Interviewer: The target is a bacterial ANTAR domain-containing protein.

Its sequence is: MEIPERRGQAKQEDGDRKPHLTETEDENKRIRRLQIMMNMVTSVLSQEDMSLEEAMELVANAKRAALAMFPDKELAYDLIYKPRLQRLLRERFRLQ

The starting minibinder is: QKEFKMHLMKIHRVIYAIYLEATGDKDAAGKLLMKYLKIAIKQGLLTKEDAKQVIKEVEEEYN

A model of the two together, with the target as the first chain:
Amino acid sequence: MEIPERRGQAKQEDGDRKPHLTETEDENKRIRRLQIMMNMVTSVLSQEDMSLEEAMELVANAKRAALAMFPDKELAYDLIYKPRLQRLLRERFRLQ
Amino acid sequence: QKEFKMHLMKIHRVIYAIYLEATGDKDAAGKLLMKYLKIAIKQGLLTKEDAKQVIKEVEEEYN
Repeated sequence: MEIPERRGQAKQEDGDRKPHLTETEDENKRIRRLQIMMNMVTSVLSQEDMSLEEAMELVANAKRAALAMFPDKELAYDLIYKPRLQRLLRERFRLQ
Repeated sequence: QKEFKMHLMKIHRVIYAIYLEATGDKDAAGKLLMKYLKIAIKQGLLTKEDAKQVIKEVEEEYN
């Protein structure tokens, strides 16, 4: 599941905005950063020995970083990334 | 974005701690940390100065 794409979408501006990047370009940059971070987190969770406590700390910090970039998207994060991370935790630690 | 960098730098410190605890080998954990820091720099998520700060913090914490 992915974040909505931007191509072909018409936009209205607020009129007094002076962006260095368009809103679409800024959003794409934040999405790329999120993807890179999540790839790192999932790689570590899949490959390294750790306690469940350490794994949960890593997951918690990943969520904080994601919400720093998308502060109003907690529900979307919980629908898109949370199930993936929970699946990795269940497989790694043989949970229900 | 400053808040994002703060949390991302914390993630790197946690990764170092996990690897150090798992291996008992500071050199191995340091090499893994450098691998991820280089990726973060290459992709524009952290600056070289951010990465130096992470390294300094882990060295101070686990000296």

Designer: Every structure and outcome here is computed rather than measured.

Interviewer: If the binder takes the mutation I15→T, does binding suffer?

Designer: Yes, it is predicted to suffer. I15, on the binder's first helix, rests against target M40 and V44, whereas the threonine variant cannot be placed reliably on the target. A smaller, polar side chain probably suits that greasy patch poorly. The starting design remains our baseline, the best so far.

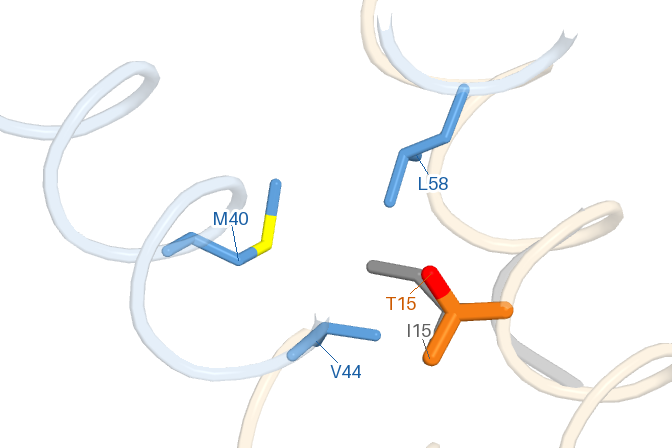
I15→T is laid onto the earlier pose near target M40, V44 and L58, with the old side chain gray, the new one orange and target residues blue. Each close-up shows one of several predicted models, with close polar atoms joined by dashes; a bond that most other predictions lack is treated as absent in the text.

Interviewer: Compare H7→W with the baseline: which binds more tightly?

Designer: The baseline, by prediction, so H7 stays. This first-helix histidine lies against target R64 and A65. With tryptophan, no trustworthy bound arrangement emerges, perhaps because the larger ring lacks room.

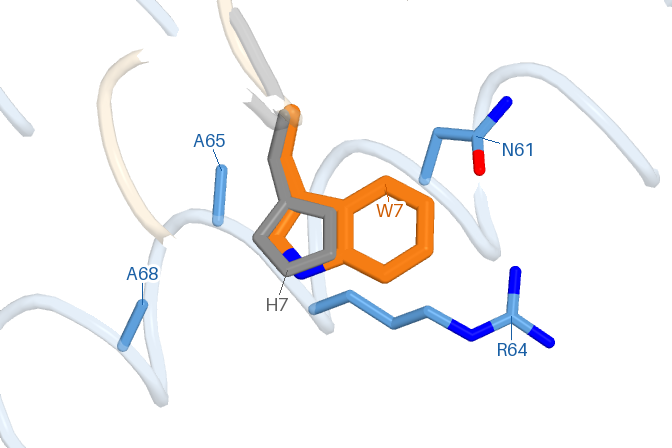
H7→W is shown with target N61, R64, A65 and A68.

Interviewer: Does A17→K make the binder less sticky?

Designer: No, it is predicted to be stickier, and K17 joins the baseline. The alanine, on the first helix, has no lasting contact with the target, while lysine just reaches target E54. A positive charge near that acid plausibly helps even at a light touch.

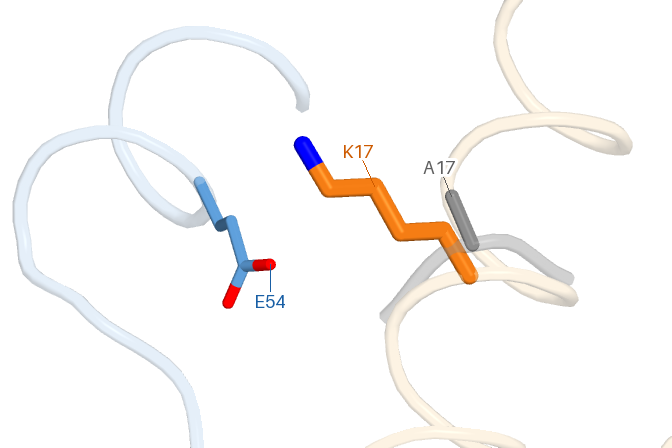
A17→K is shown with target E54.

Interviewer: Would binding suffer with H12→L?

Designer: No, it is expected to hold steady, and H12 stays. The histidine leans on target M40 from the first helix, but leucine finds no consistent partner. Binder I39 picks up M40, while binder I15 loses it and binder L8 loses target M37. The contacts seem to shift without net benefit.

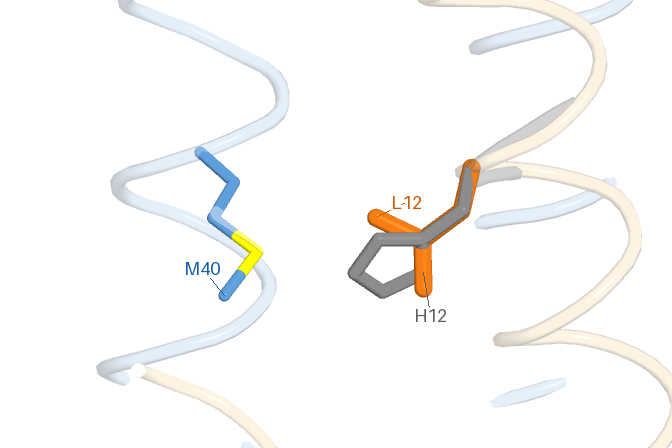
H12→L is shown with target M40.

Interviewer: Which holds the target more tightly, Q43→N or the baseline?

Designer: The variant is predicted to, so N43 carries forward. On the second helix, glutamine hydrogen-bonds to target R32 and sits against target I36. Asparagine keeps only the I36 contact here, while binder Y19 gains a hydrogen bond to target E48. That distant gain may contribute, but the local contacts don't explain the result.

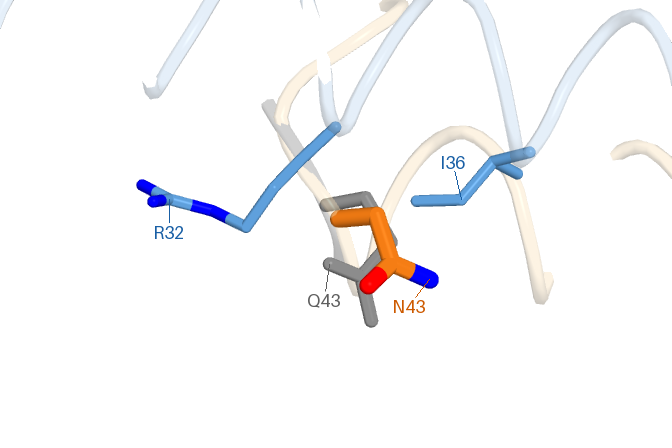
Q43→N is shown with target R32 and I36.

Interviewer: With Q1→S, does the binder lose stickiness?

Designer: No, its predicted binding improves, and S1 is kept. Glutamine at the start of the chain makes no stable target contact, and serine only grazes target A68. So faint a contact leaves the reason unclear.

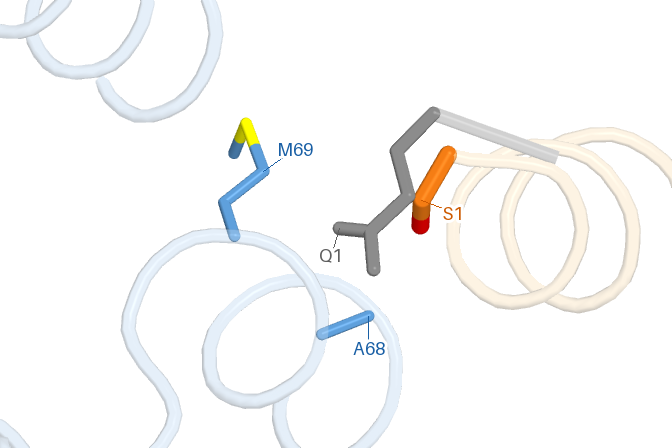
Q1→S is shown with target A68 and M69.

Interviewer: If L8→V is made, does binding suffer?

Designer: No, modelled binding actually improves, and V8 enters the baseline. Leucine presses on target M37 from the first helix, whereas valine merely brushes target M37 and A65. Binder L45 now meets M37 and binder N43 gains a backbone hydrogen bond with target R33, though binder I11 loses target L58. The smaller side chain may let the second helix and the following loop settle closer.

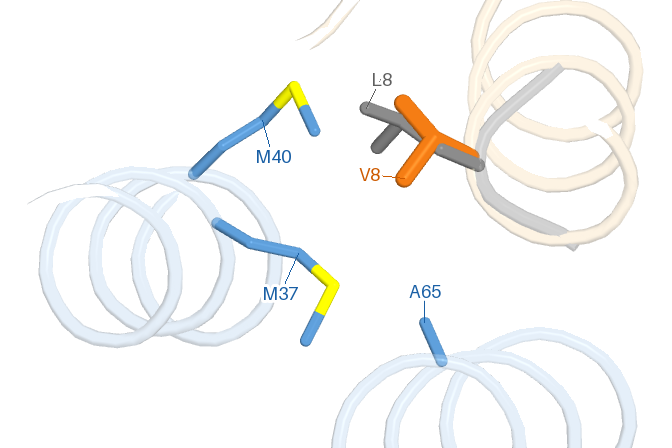
L8→V is shown with target M37, M40 and A65.

Interviewer: Compare the baseline with a variant carrying both E21→R and Y36→W. Which binds more tightly?

Designer: The variant, by prediction, and both mutations carry forward. On the first helix, E21 puts a negative charge beside target E54, and arginine replaces that likely repulsion with a salt bridge. On the second helix, tryptophan keeps tyrosine's contacts with target M40 and V44 and adds target S43. Binder H7 also gains target N61 and binder V14 gains E54, while binder I18 loses target L58. Both mutations make chemical sense, but this variant cannot divide the credit.

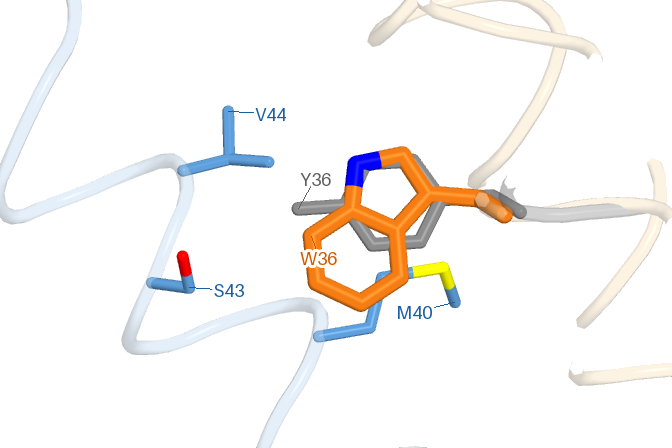
Y36→W is shown with target M40, S43 and V44.

Interviewer: On this baseline, does H12→L make the binder less sticky?

Designer: No, it is predicted to be about equally sticky, so H12 remains. This time leucine rests on target M40 as histidine does, while binder K17 stops leaning on target E54. A greasier side chain here again brings no apparent advantage.

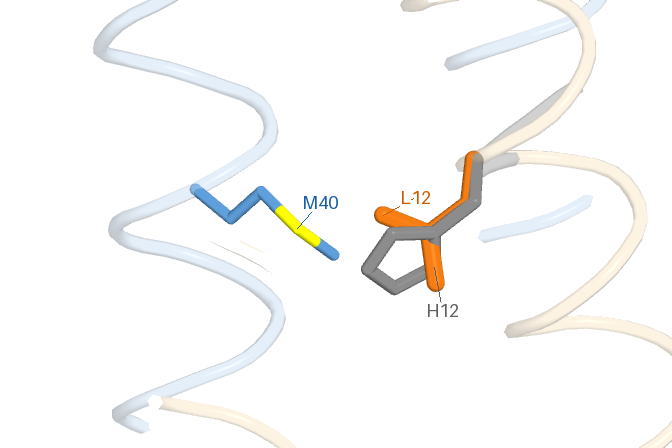
H12→L is shown beside target M40.

Interviewer: Would going back with W36→Y hurt binding?

Designer: Yes, predicted binding suffers, so W36 stays. Tyrosine still meets target M40 and V44 but gives up target S43, and binder V14 loses target E54. Because binder R21 is still present, this isolates a benefit from tryptophan, probably through its broader ring covering more of the target helix. It doesn't tell us what R21 contributes alone.

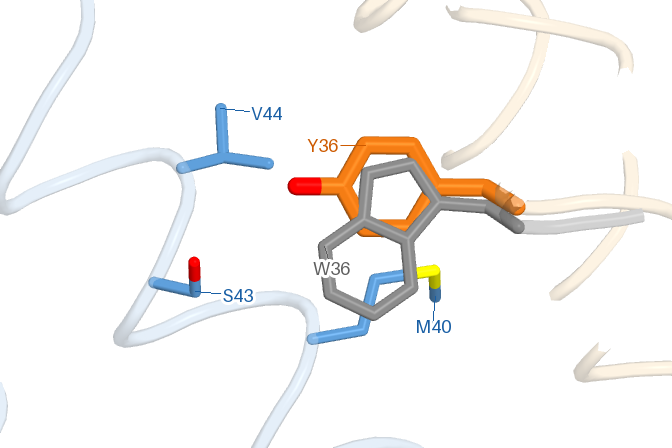
W36→Y is shown with target M40, S43 and V44.

Interviewer: Between K10→H and the baseline, which binds more tightly?

Designer: Neither; the predictions look equivalent, and K10 stays. Either side chain lies against target N61 from the first helix. Binder H7 no longer nestles against N61, nor binder K17 against target E54, apparently at little cost.

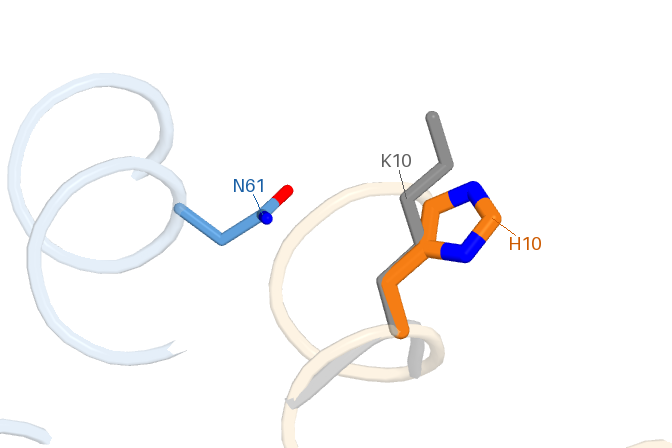
K10→H is shown with target N61.

Interviewer: Is the binder less sticky with I11→L?

Designer: Yes, it is predicted to be less sticky, and I11 stays. From the middle of the first helix, isoleucine fits among target M37, V41, N61 and A62. Leucine keeps those and adds target M40 and L58, and binder I15 and I18 also reach L58. But binder H7 loses both its hydrogen bond and its close fit with N61, and binder V14 loses target E54. Leucine's different branching may shift the helix, so touching more residues need not mean fitting better.

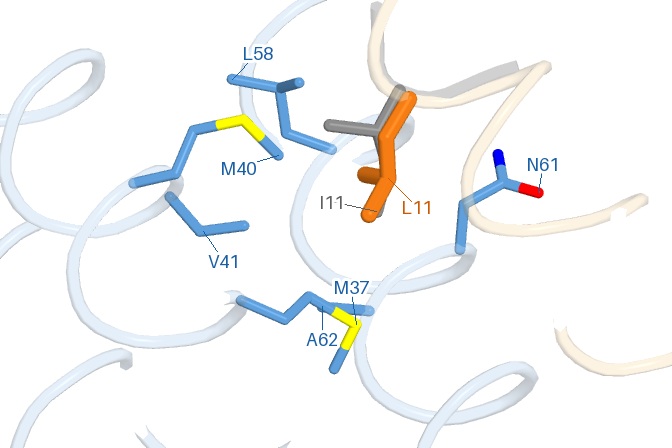
I11→L is shown with target M37, M40, V41, L58, N61 and A62.

Interviewer: If N43→E is made, does binding suffer?

Designer: No, it is computed to hold steady, and N43 stays. In the current baseline, asparagine hydrogen-bonds to target R32 and rests on target I36. Glutamate keeps I36, forms a salt bridge with R32 and makes a backbone hydrogen bond with target R33. The cost of drawing charged groups out of water may offset their attraction.

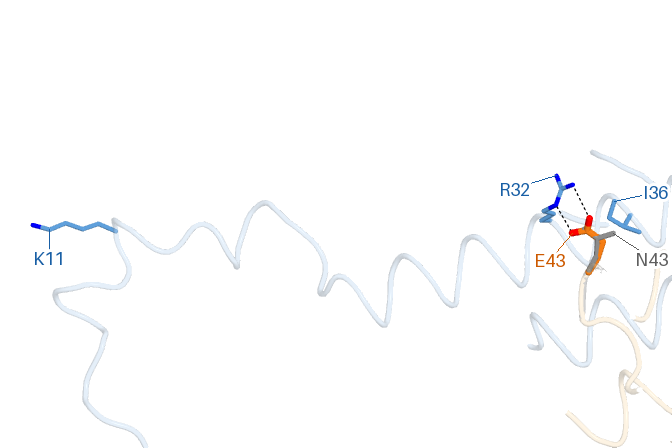
N43→E is shown with target K11, R32 and I36.

Interviewer: Compare E3→K with the baseline: which holds on more tightly?

Designer: Neither, by prediction, so E3 remains. Glutamate, early in the first helix, sits against target A68, which lysine only skims. That alanine offers no charge to pair with, which may be why the reversal matters little.

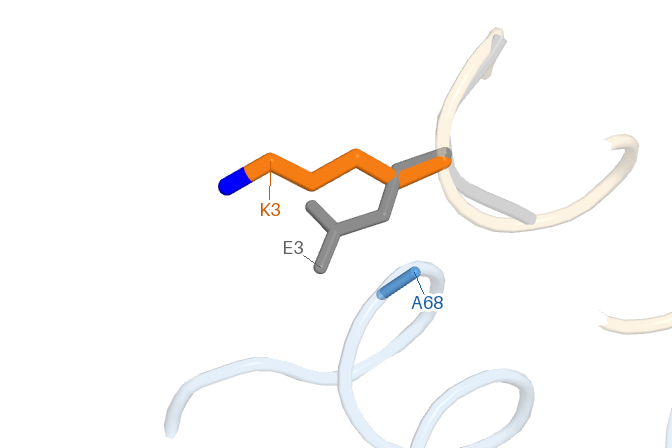
E3→K is shown with target A68.

Interviewer: Does K42→R cost the binder any stickiness?

Designer: No, expected binding is about the same, and K42 stays. Neither side chain engages the target consistently from this second-helix position, and the charge is unchanged.

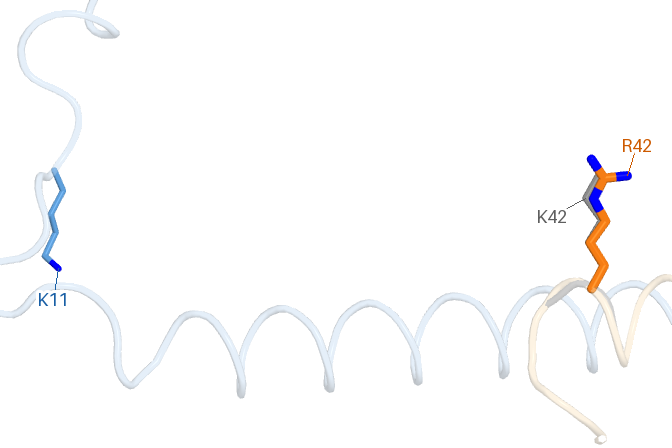
K42→R is shown with target K11.

Interviewer: Would binding suffer with G44→R?

Designer: No, it is predicted to hold steady, so G44 remains. This loop glycine lightly touches target R33, and arginine makes a backbone hydrogen bond with it. The starting design has such a bond with glycine, so the long side chain probably adds little.

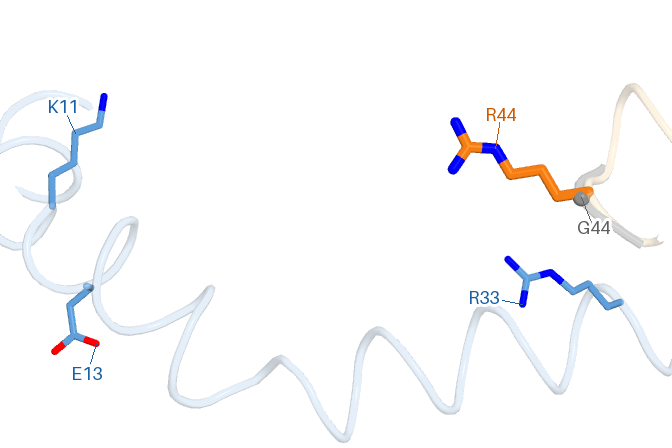
G44→R is shown with target K11, E13 and R33.

Interviewer: Which binds more tightly, N43→S or the baseline?

Designer: Neither; they are modelled as equivalent, and N43 stays. Serine trades asparagine's contacts with target R32 and I36 for a backbone hydrogen bond with target R33. With serine, glutamate and asparagine all comparable, neither length nor bonding to R32 explains glutamine's poorer showing on an earlier baseline.

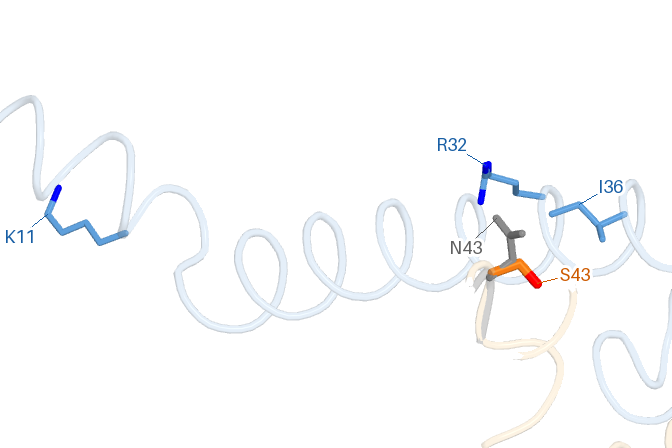
N43→S is shown with target K11, R32 and I36.

Interviewer: With I41→K, does the binder become less sticky?

Designer: No, it is predicted to be about as sticky, and I41 stays. Neither residue has a persistent target contact from this part of the second helix, which probably explains why a charge is tolerated.

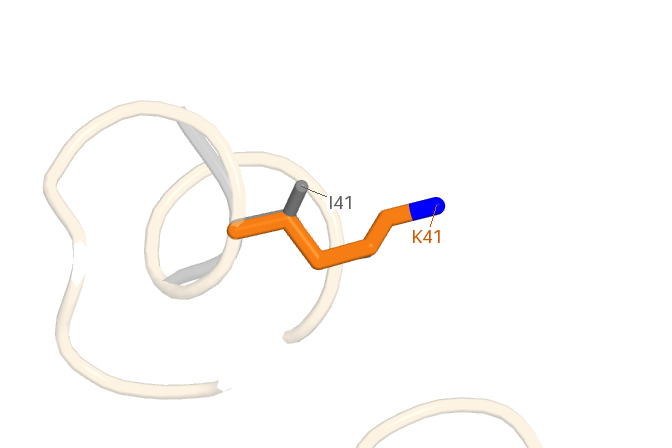
I41→K is shown with no target residue close enough to draw.

Interviewer: Which design comes out best overall?

Designer: The one carrying Q1→S, L8→V, A17→K, E21→R, Y36→W and Q43→N. Its predicted binding is far better than the starting design's, and its interface is modelled with confidence.

Its sequence is: SKEFKMHVMKIHRVIYKIYLRATGDKDAAGKLLMKWLKIAIKNGLLTKEDAKQVIKEVEEEYN

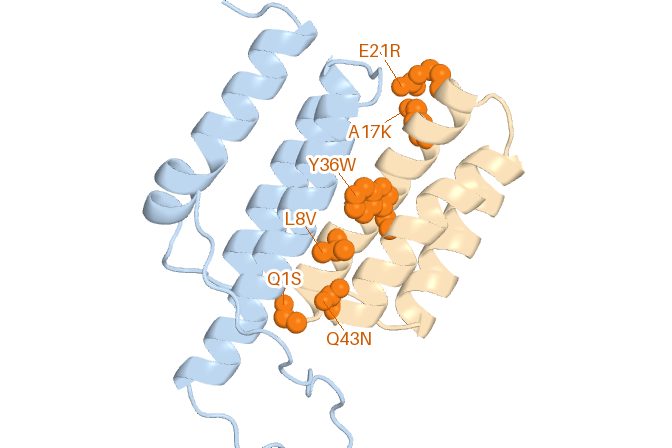
The whole final complex is shown with the target pale blue, the binder pale orange and the side chains that differ from the start as orange spheres.

Interviewer: So what does this target want from a binder?

Designer: The predictions favor a well-fitted hydrophobic face on the first helix. Binder I11 sits against target M37, V41 and A62, and binder I15 against target M40 and V44. Binder F4 extends that face toward target A65 and M69, and binder V14 and I18 toward target L58 and M50. Valine is preferred to leucine at binder position 8, while the second helix does better with tryptophan than tyrosine at 36. In the loop beyond, binder L45 covers target R33, I36 and M37.

Around that core, they favor keeping binder H7, which hydrogen-bonds to target N61, and placing positive charge near target E54. Binder K17 has support on its own, and R21 only as part of a pair. At binder position 43, near target R32 and I36, asparagine is preferred to glutamine, with glutamate and serine doing about as well as asparagine.

The predictions argue against threonine at binder position 15, bulky tryptophan at 7 and even the conservative leucine at 11. The mutations tried at binder positions 3, 10, 12, 41, 42 and 44 make little predicted difference.